# Tuning a minibinder for a bacterial ferritin-like protein

The target is a bacterial ferritin-like domain-containing protein.

Target sequence: MKSMEDLFLHGLQDIYMAEKRILQNLPKMAKKVQTSELKQALERHQTETQQQVQRLEEVFKMIGQKPKGIECKAIDGIIGEAQDMMQEIEDEDVRDAAILADAQAVEHYEITRYGTLTAWAKELGHDDAAALLHQTLEEEKRTDEMLSKMAKQKVNKAAA

Starting minibinder: GLSKAMEAEYFDLIAEANEEEFDVLIEMRRIINAIDEKNKGEAYFKRLDEASADIEKKFKDLGHEDLRKFAAEAFADARKEYIKRMAQ

No experiment stands behind the structures or binding outcomes here; all are predictions.

## 1. Positions 22 and 29

What does F22L/R29M do in the binder's second helix? Predicted affinity is higher, and this design becomes the template.

Phe22 lies against the target's Lys20, Leu23 and Gln24. The smaller Leu22 keeps Lys20 and Gln24, while the binder's Ile26 picks up the contact with Leu23. Met29 rests against the target's Gln50 as Arg29 did, but without a charge. Leucine may let the helix settle more snugly, though either change could be responsible.

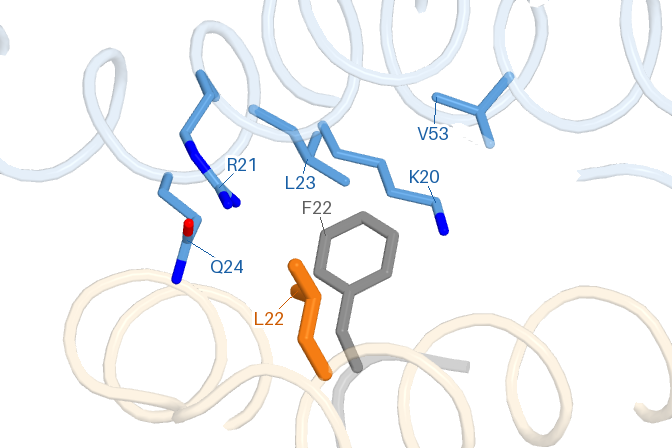
F22L near the target's Lys20, Leu23 and Gln24, with the old side chain gray, the new one orange and target residues blue. Each close-up shows one of several predicted models, with close polar atoms joined by dashes; a bond that most other predictions lack is treated as absent in the text.

## 2. Positions 16 and 30

How does E16F/R30G fare, with a ring added to the first helix and a side chain removed from the second? Predicted affinity is about the same, so the template stays.

Glu16 only grazes the target's Lys28, whereas Phe16 lies against it. Gly30 gives up the arginine's salt bridge to the target's Glu57 and most of its contact with Gln54. That bridge may be worth little, as exposed ones often are, or the new ring may offset its loss.

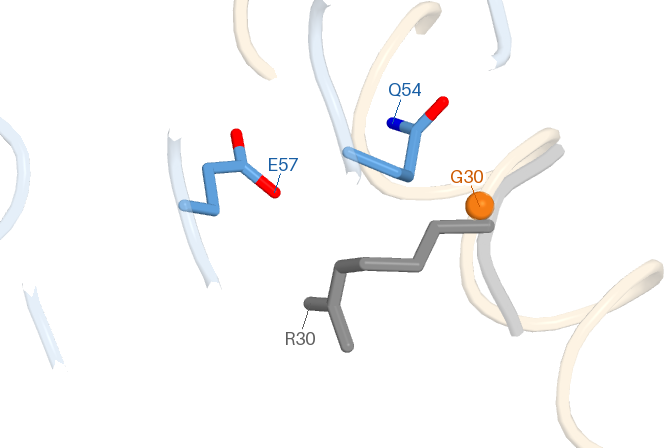
R30G beside the target's Gln54 and Glu57.

## 3. Positions 17 and 22

What follows from A17Y/L22W, which puts aromatic rings in the binder's loop and second helix? Predicted affinity is much lower.

Tyr17 keeps the backbone hydrogen bond to the target's Gln24, and Trp22 still meets Lys20 and Gln24. Their neighbors shift, however. The binder's Asn18 gains a hydrogen bond to Gln24, but Ile14 loses its backbone bond there, Asp23 its salt bridge to Lys20, and Ile26 its contact with Leu23. The added bulk probably disturbs the surrounding fit.

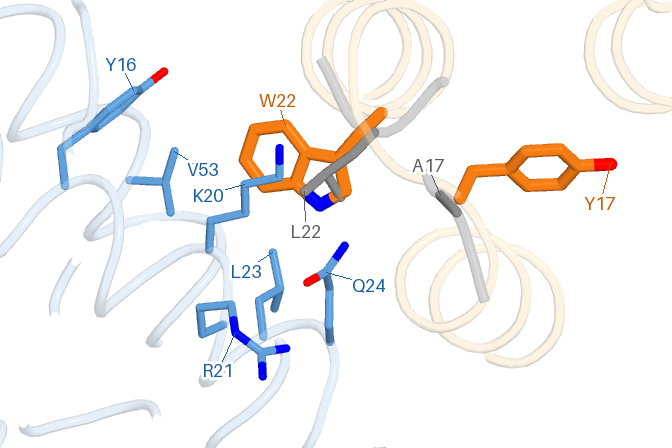
A17Y/L22W around the target's Lys20, Leu23 and Gln24.

## 4. Positions 10 and 11

Suppose Y10N/F11H places smaller polar residues in the first helix: what then? The pair is strongly disfavored by the calculation, which finds no reliable bound arrangement.

In the template, Tyr10 lies against the target's Gln50 and hydrogen-bonds to it, while Phe11 covers Leu23, Pro27 and Gln46. Asparagine and histidine offer less nonpolar surface, a plausible cause, but there are no trustworthy new contacts to inspect.

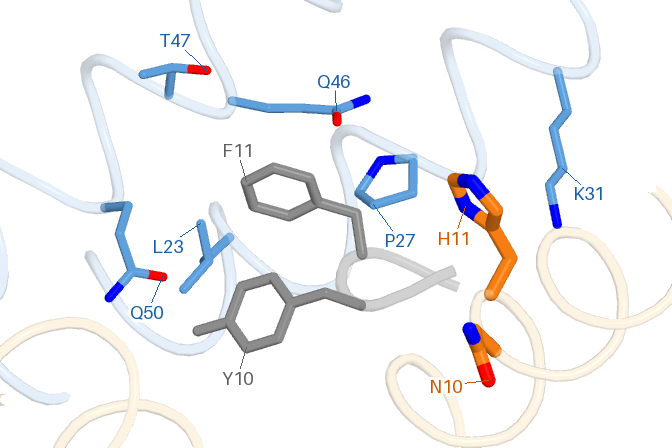
Y10N/F11H laid onto the template's pose, near the target's Leu23, Pro27, Gln46 and Gln50.

## 5. Positions 7 and 15

Where does E7L/A15T, also in the first helix, take the design? It is expected to hurt binding.

Glu7 brushes the target's Thr47, and Leu7 makes no lasting contact. Thr15 sits against the target's Pro27 and Lys28 just as alanine does, so the contacts explain little. Threonine's branched side chain is less suited to a helix, which may contribute.

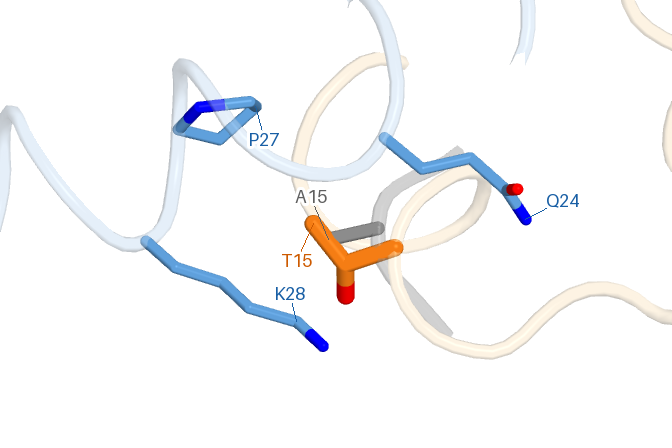
A15T beside the target's Gln24, Pro27 and Lys28.

## 6. Positions 15 and 22

What is the effect of introducing opposite charges with A15E/L22R? The result is a large predicted loss, and the binder cannot be placed with confidence.

The template's Ala15 fits against the target's Pro27 and Lys28, and its Leu22 against Lys20 and Gln24. Glutamate might pair with Lys28, but it needs more room than alanine, and arginine would bring positive charge toward Lys20. Either could be at fault.

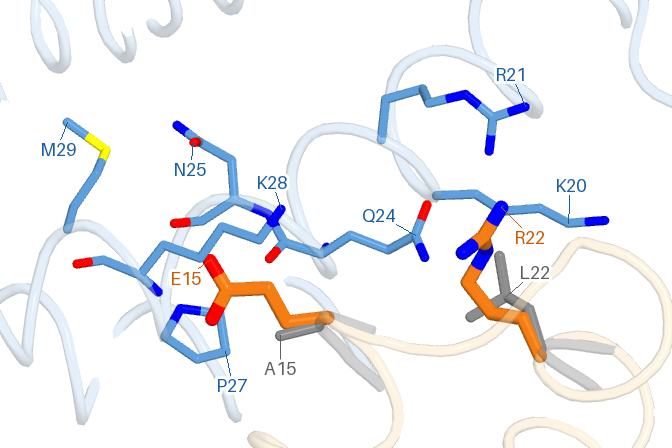
A15E/L22R laid onto the template's pose, near the target's Lys20, Gln24, Pro27 and Lys28.

## 7. Positions 15 and 22 again

And A15L/L22A, which swaps the two nonpolar side chains? Predicted affinity falls sharply, again without a dependable model of the complex.

The binder's composition is unchanged, so placement appears to matter. Leu15 may crowd the target's Pro27 and Lys28, while Ala22 may be too short to reach Lys20 and Gln24.

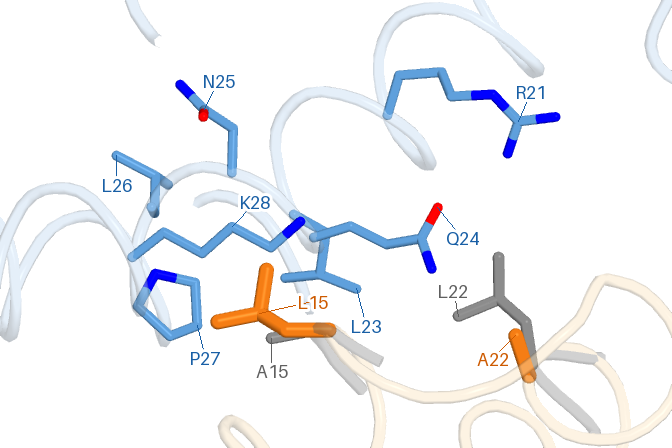
A15L/L22A laid onto the template's pose, near the target's Leu23, Gln24, Pro27 and Lys28.

## 8. Positions 11 and 26

How does the calculation judge F11L/I26V, which shortens a nonpolar side chain in each helix? It strongly disfavors the pair.

Leu11 keeps the target's Pro27 and Gln46 but misses Leu23. Ile26 lay against Lys20 and Leu23, whereas Val26 only skims Leu23, Gln50 and Val53. The binder's Glu19 gains contact with the target's Met17, but Tyr10, Ile14 and Ala15 lose packing against Gln50, Gln24 and Pro27, respectively. Both changes withdraw from Leu23, suggesting that this hydrophobic spot needs covering.

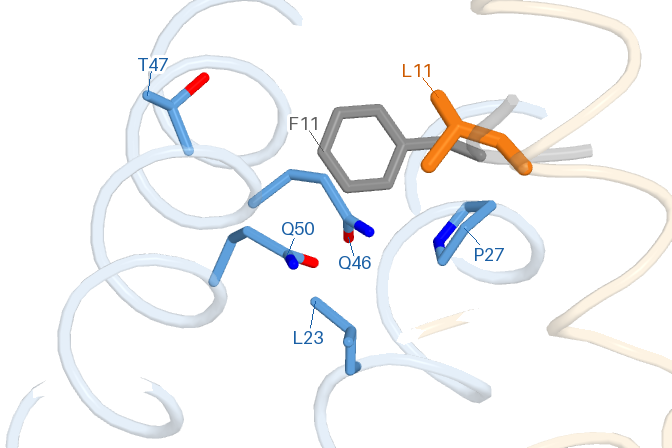
F11L near the target's Leu23, Pro27 and Gln46.

## 9. Positions 14 and 30

What comes of I14V/R30S, which also shortens a side chain in each helix? It brings a predicted gain and becomes the new template.

Val14 preserves isoleucine's contacts with the target's Leu23 and Gln24, including the backbone hydrogen bond to Gln24. Ser30 drops the salt bridge to the target's Glu57 but stays against Gln54 and adds a hydrogen bond to it. A short hydroxyl side chain suits that amide partner, although the credit cannot be divided between the changes.

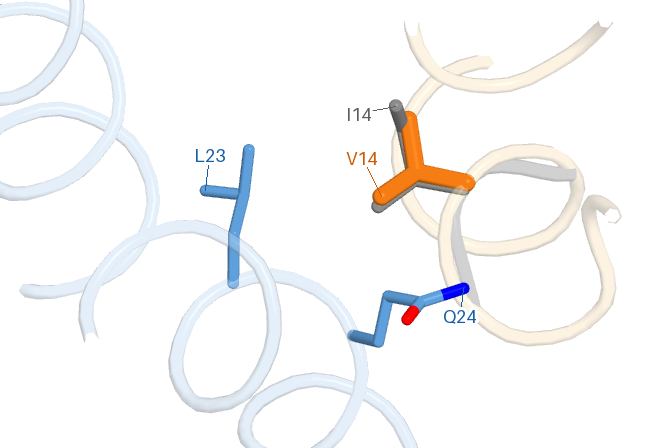
I14V beside the target's Leu23 and Gln24.

## 10. Positions 11 and 16

What happens with F11H/E16R in the first helix? Predicted affinity is lower.

In this template Phe11 touches the target's Leu23, Pro27, Gln46 and Gln50, and His11 retains only Gln46. Meanwhile, Glu16's faint contact with the target's Lys28 gives way to an arginine close to the like-charged Lys31. Lost packing and repulsion could both contribute.

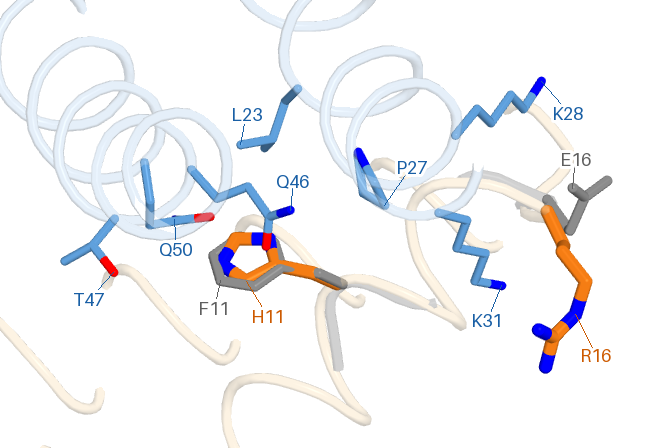
F11H/E16R near the target's Leu23, Pro27, Lys31 and Gln46.

## 11. Positions 34 and 35

What about A34T/I35T, farther along the second helix? Predicted affinity is essentially unchanged, and the template is kept.

Neither binder position holds a steady contact with the target, before or after. The added hydroxyl groups seem to leave the interface alone.

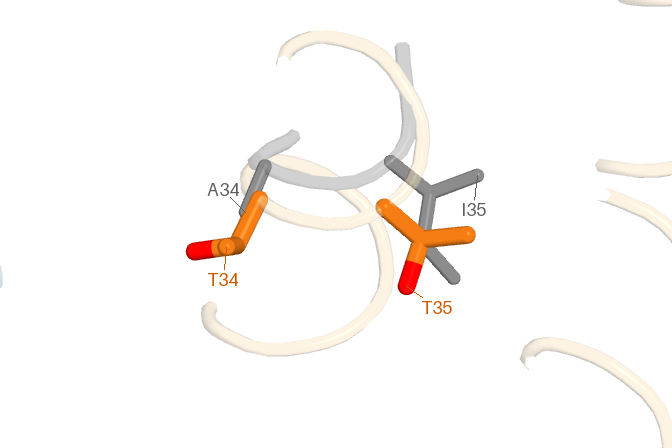
A34T/I35T, with no target residue close enough to be drawn.

## 12. Positions 11 and 29

How does F11I/M29L perform, with both sites staying hydrophobic? It is expected to hurt binding considerably.

Leu29 meets the target's Gln50 as methionine does. Ile11 keeps Pro27 and Gln46 but loses Leu23 and Gln50. Elsewhere, the binder's Tyr10 stops packing against Gln50, Ala15 leaves Lys28, and Glu19 loses its salt bridge to the target's Arg21. The contacts point toward the missing ring, without excluding a cost from Leu29.

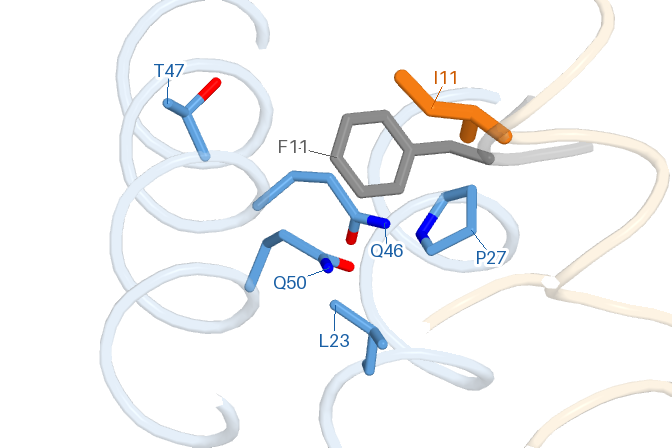
F11I near the target's Leu23, Pro27, Gln46 and Gln50.

## 13. Positions 7 and 11

What does E7Q/F11L yield in the first helix? A large predicted loss follows.

The template's Glu7 hydrogen-bonds to the target's Thr47, whereas Gln7 finds no stable partner. Leu11 falls short of Leu23 and Gln50. The binder's Ser30 gains a backbone hydrogen bond to Gln54, but Tyr10's packing against Gln50 and Glu19's bridge to Arg21 disappear. With different partner changes, leucine, isoleucine and histidine at position 11 all miss Leu23, which suggests that phenylalanine's reach matters.

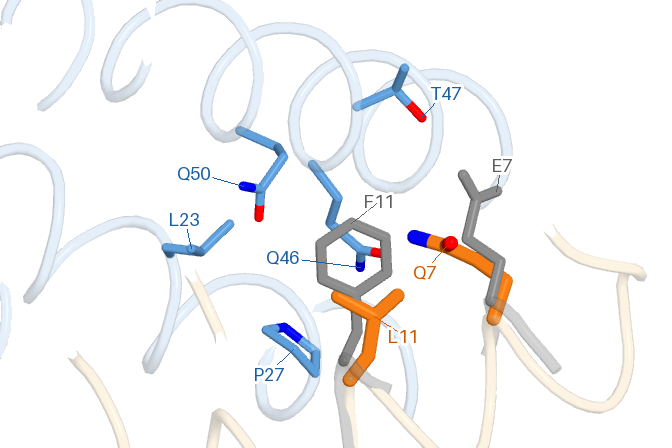
E7Q/F11L near the target's Leu23, Gln46, Thr47 and Gln50.

## 14. Positions 22 and 39

What is the outcome of L22Q/N39G, which alters the second helix and a later loop? Predicted affinity is far lower.

Binder position 39 has no consistent target contact in either form. Gln22 stays against the target's Gln24 and hydrogen-bonds to its backbone, but leaves Lys20. Although the binder's Ser30 gains a hydrogen bond to Gln50, Phe11 loses Leu23, and Val14 loses its packing and backbone bond with Gln24. The new polar bonds apparently cannot replace the nonpolar fit, though glycine could also affect the fold.

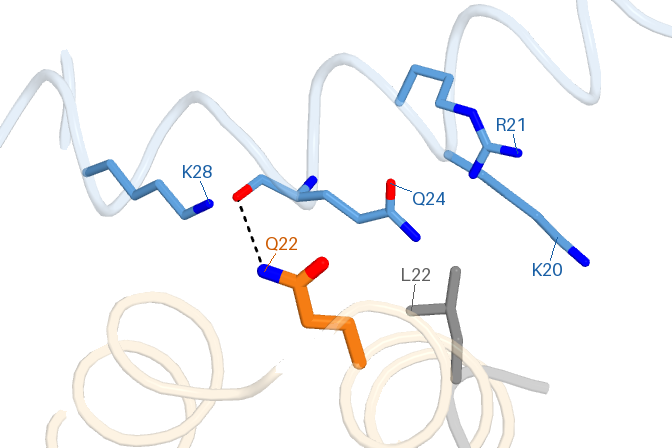
L22Q near the target's Lys20 and Gln24.

## 15. Positions 10 and 22

How does Y10H/L22E, with one change in each helix, compare? It is heavily disfavored by the calculation, and no credible binding pose emerges.

Histidine may be too short to reproduce Tyr10's packing and hydrogen bond with the target's Gln50. Glu22 could in principle pair with the target's Lys20, but it puts charge where leucine supplies nonpolar contact. Their separate effects remain unknown.

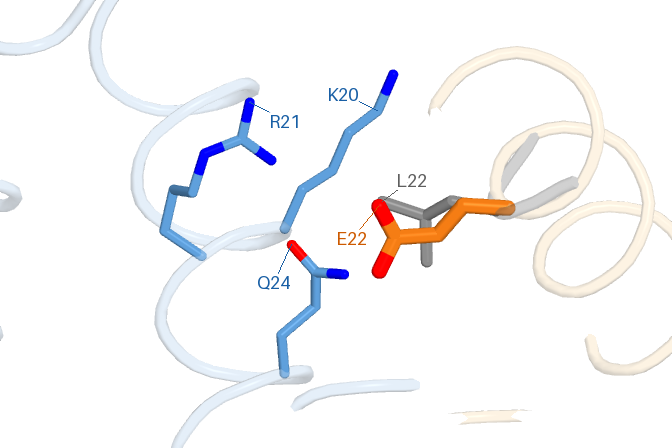
L22E laid onto the template's pose, near the target's Lys20, Arg21 and Gln24.

## What the predictions favor

The best design comes from step 9 and carries I14V/F22L/R29M/R30S. Its predicted affinity is much higher than that of the starting design, and its interface is modelled with confidence.

Final sequence: GLSKAMEAEYFDLVAEANEEELDVLIEMMSIINAIDEKNKGEAYFKRLDEASADIEKKFKDLGHEDLRKFAAEAFADARKEYIKRMAQ

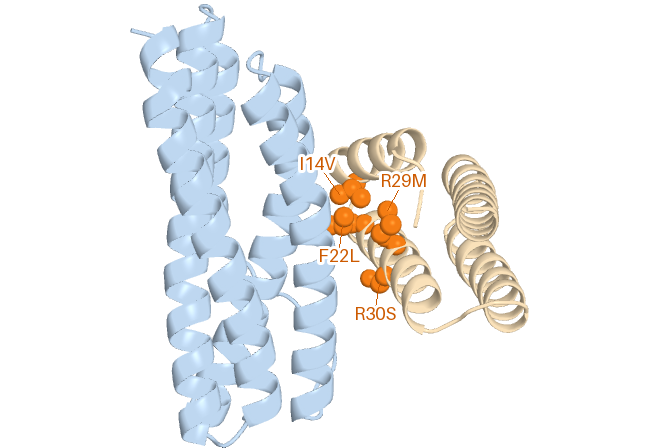
The final complex, with the target pale blue, the binder pale orange and the side chains that differ from the start as orange spheres.

The predictions favor close nonpolar packing around the target's Leu23, Gln24 and Pro27. On the binder, that means phenylalanine at 11, compact valine at 14, small alanine at 15, leucine at 22 and isoleucine at 26. Tyr10 and Met29 cover the target's Gln50, while the backbones of Val14 and Ala17 hydrogen-bond to Gln24.

Polar residues complete the modelled interface. The binder's Asp12, Glu19 and Asp23 pair with the target's Lys31, Arg21 and Lys20, respectively. Its Glu7 bonds to Thr47, and Ser30 and Asn33 bond to Gln54. The salt bridge to the target's Glu57 appears dispensable, and binder positions 34 and 35 tolerate threonine.

The calculations argue against replacing Tyr10 or Phe11 with smaller residues, enlarging Ala15, putting a polar, charged, tiny or very bulky residue at 22, or bringing positive charge near the target's Lys31. Because every step combines changes, these preferences are inferences, best supported at the repeatedly varied positions 11, 15 and 22.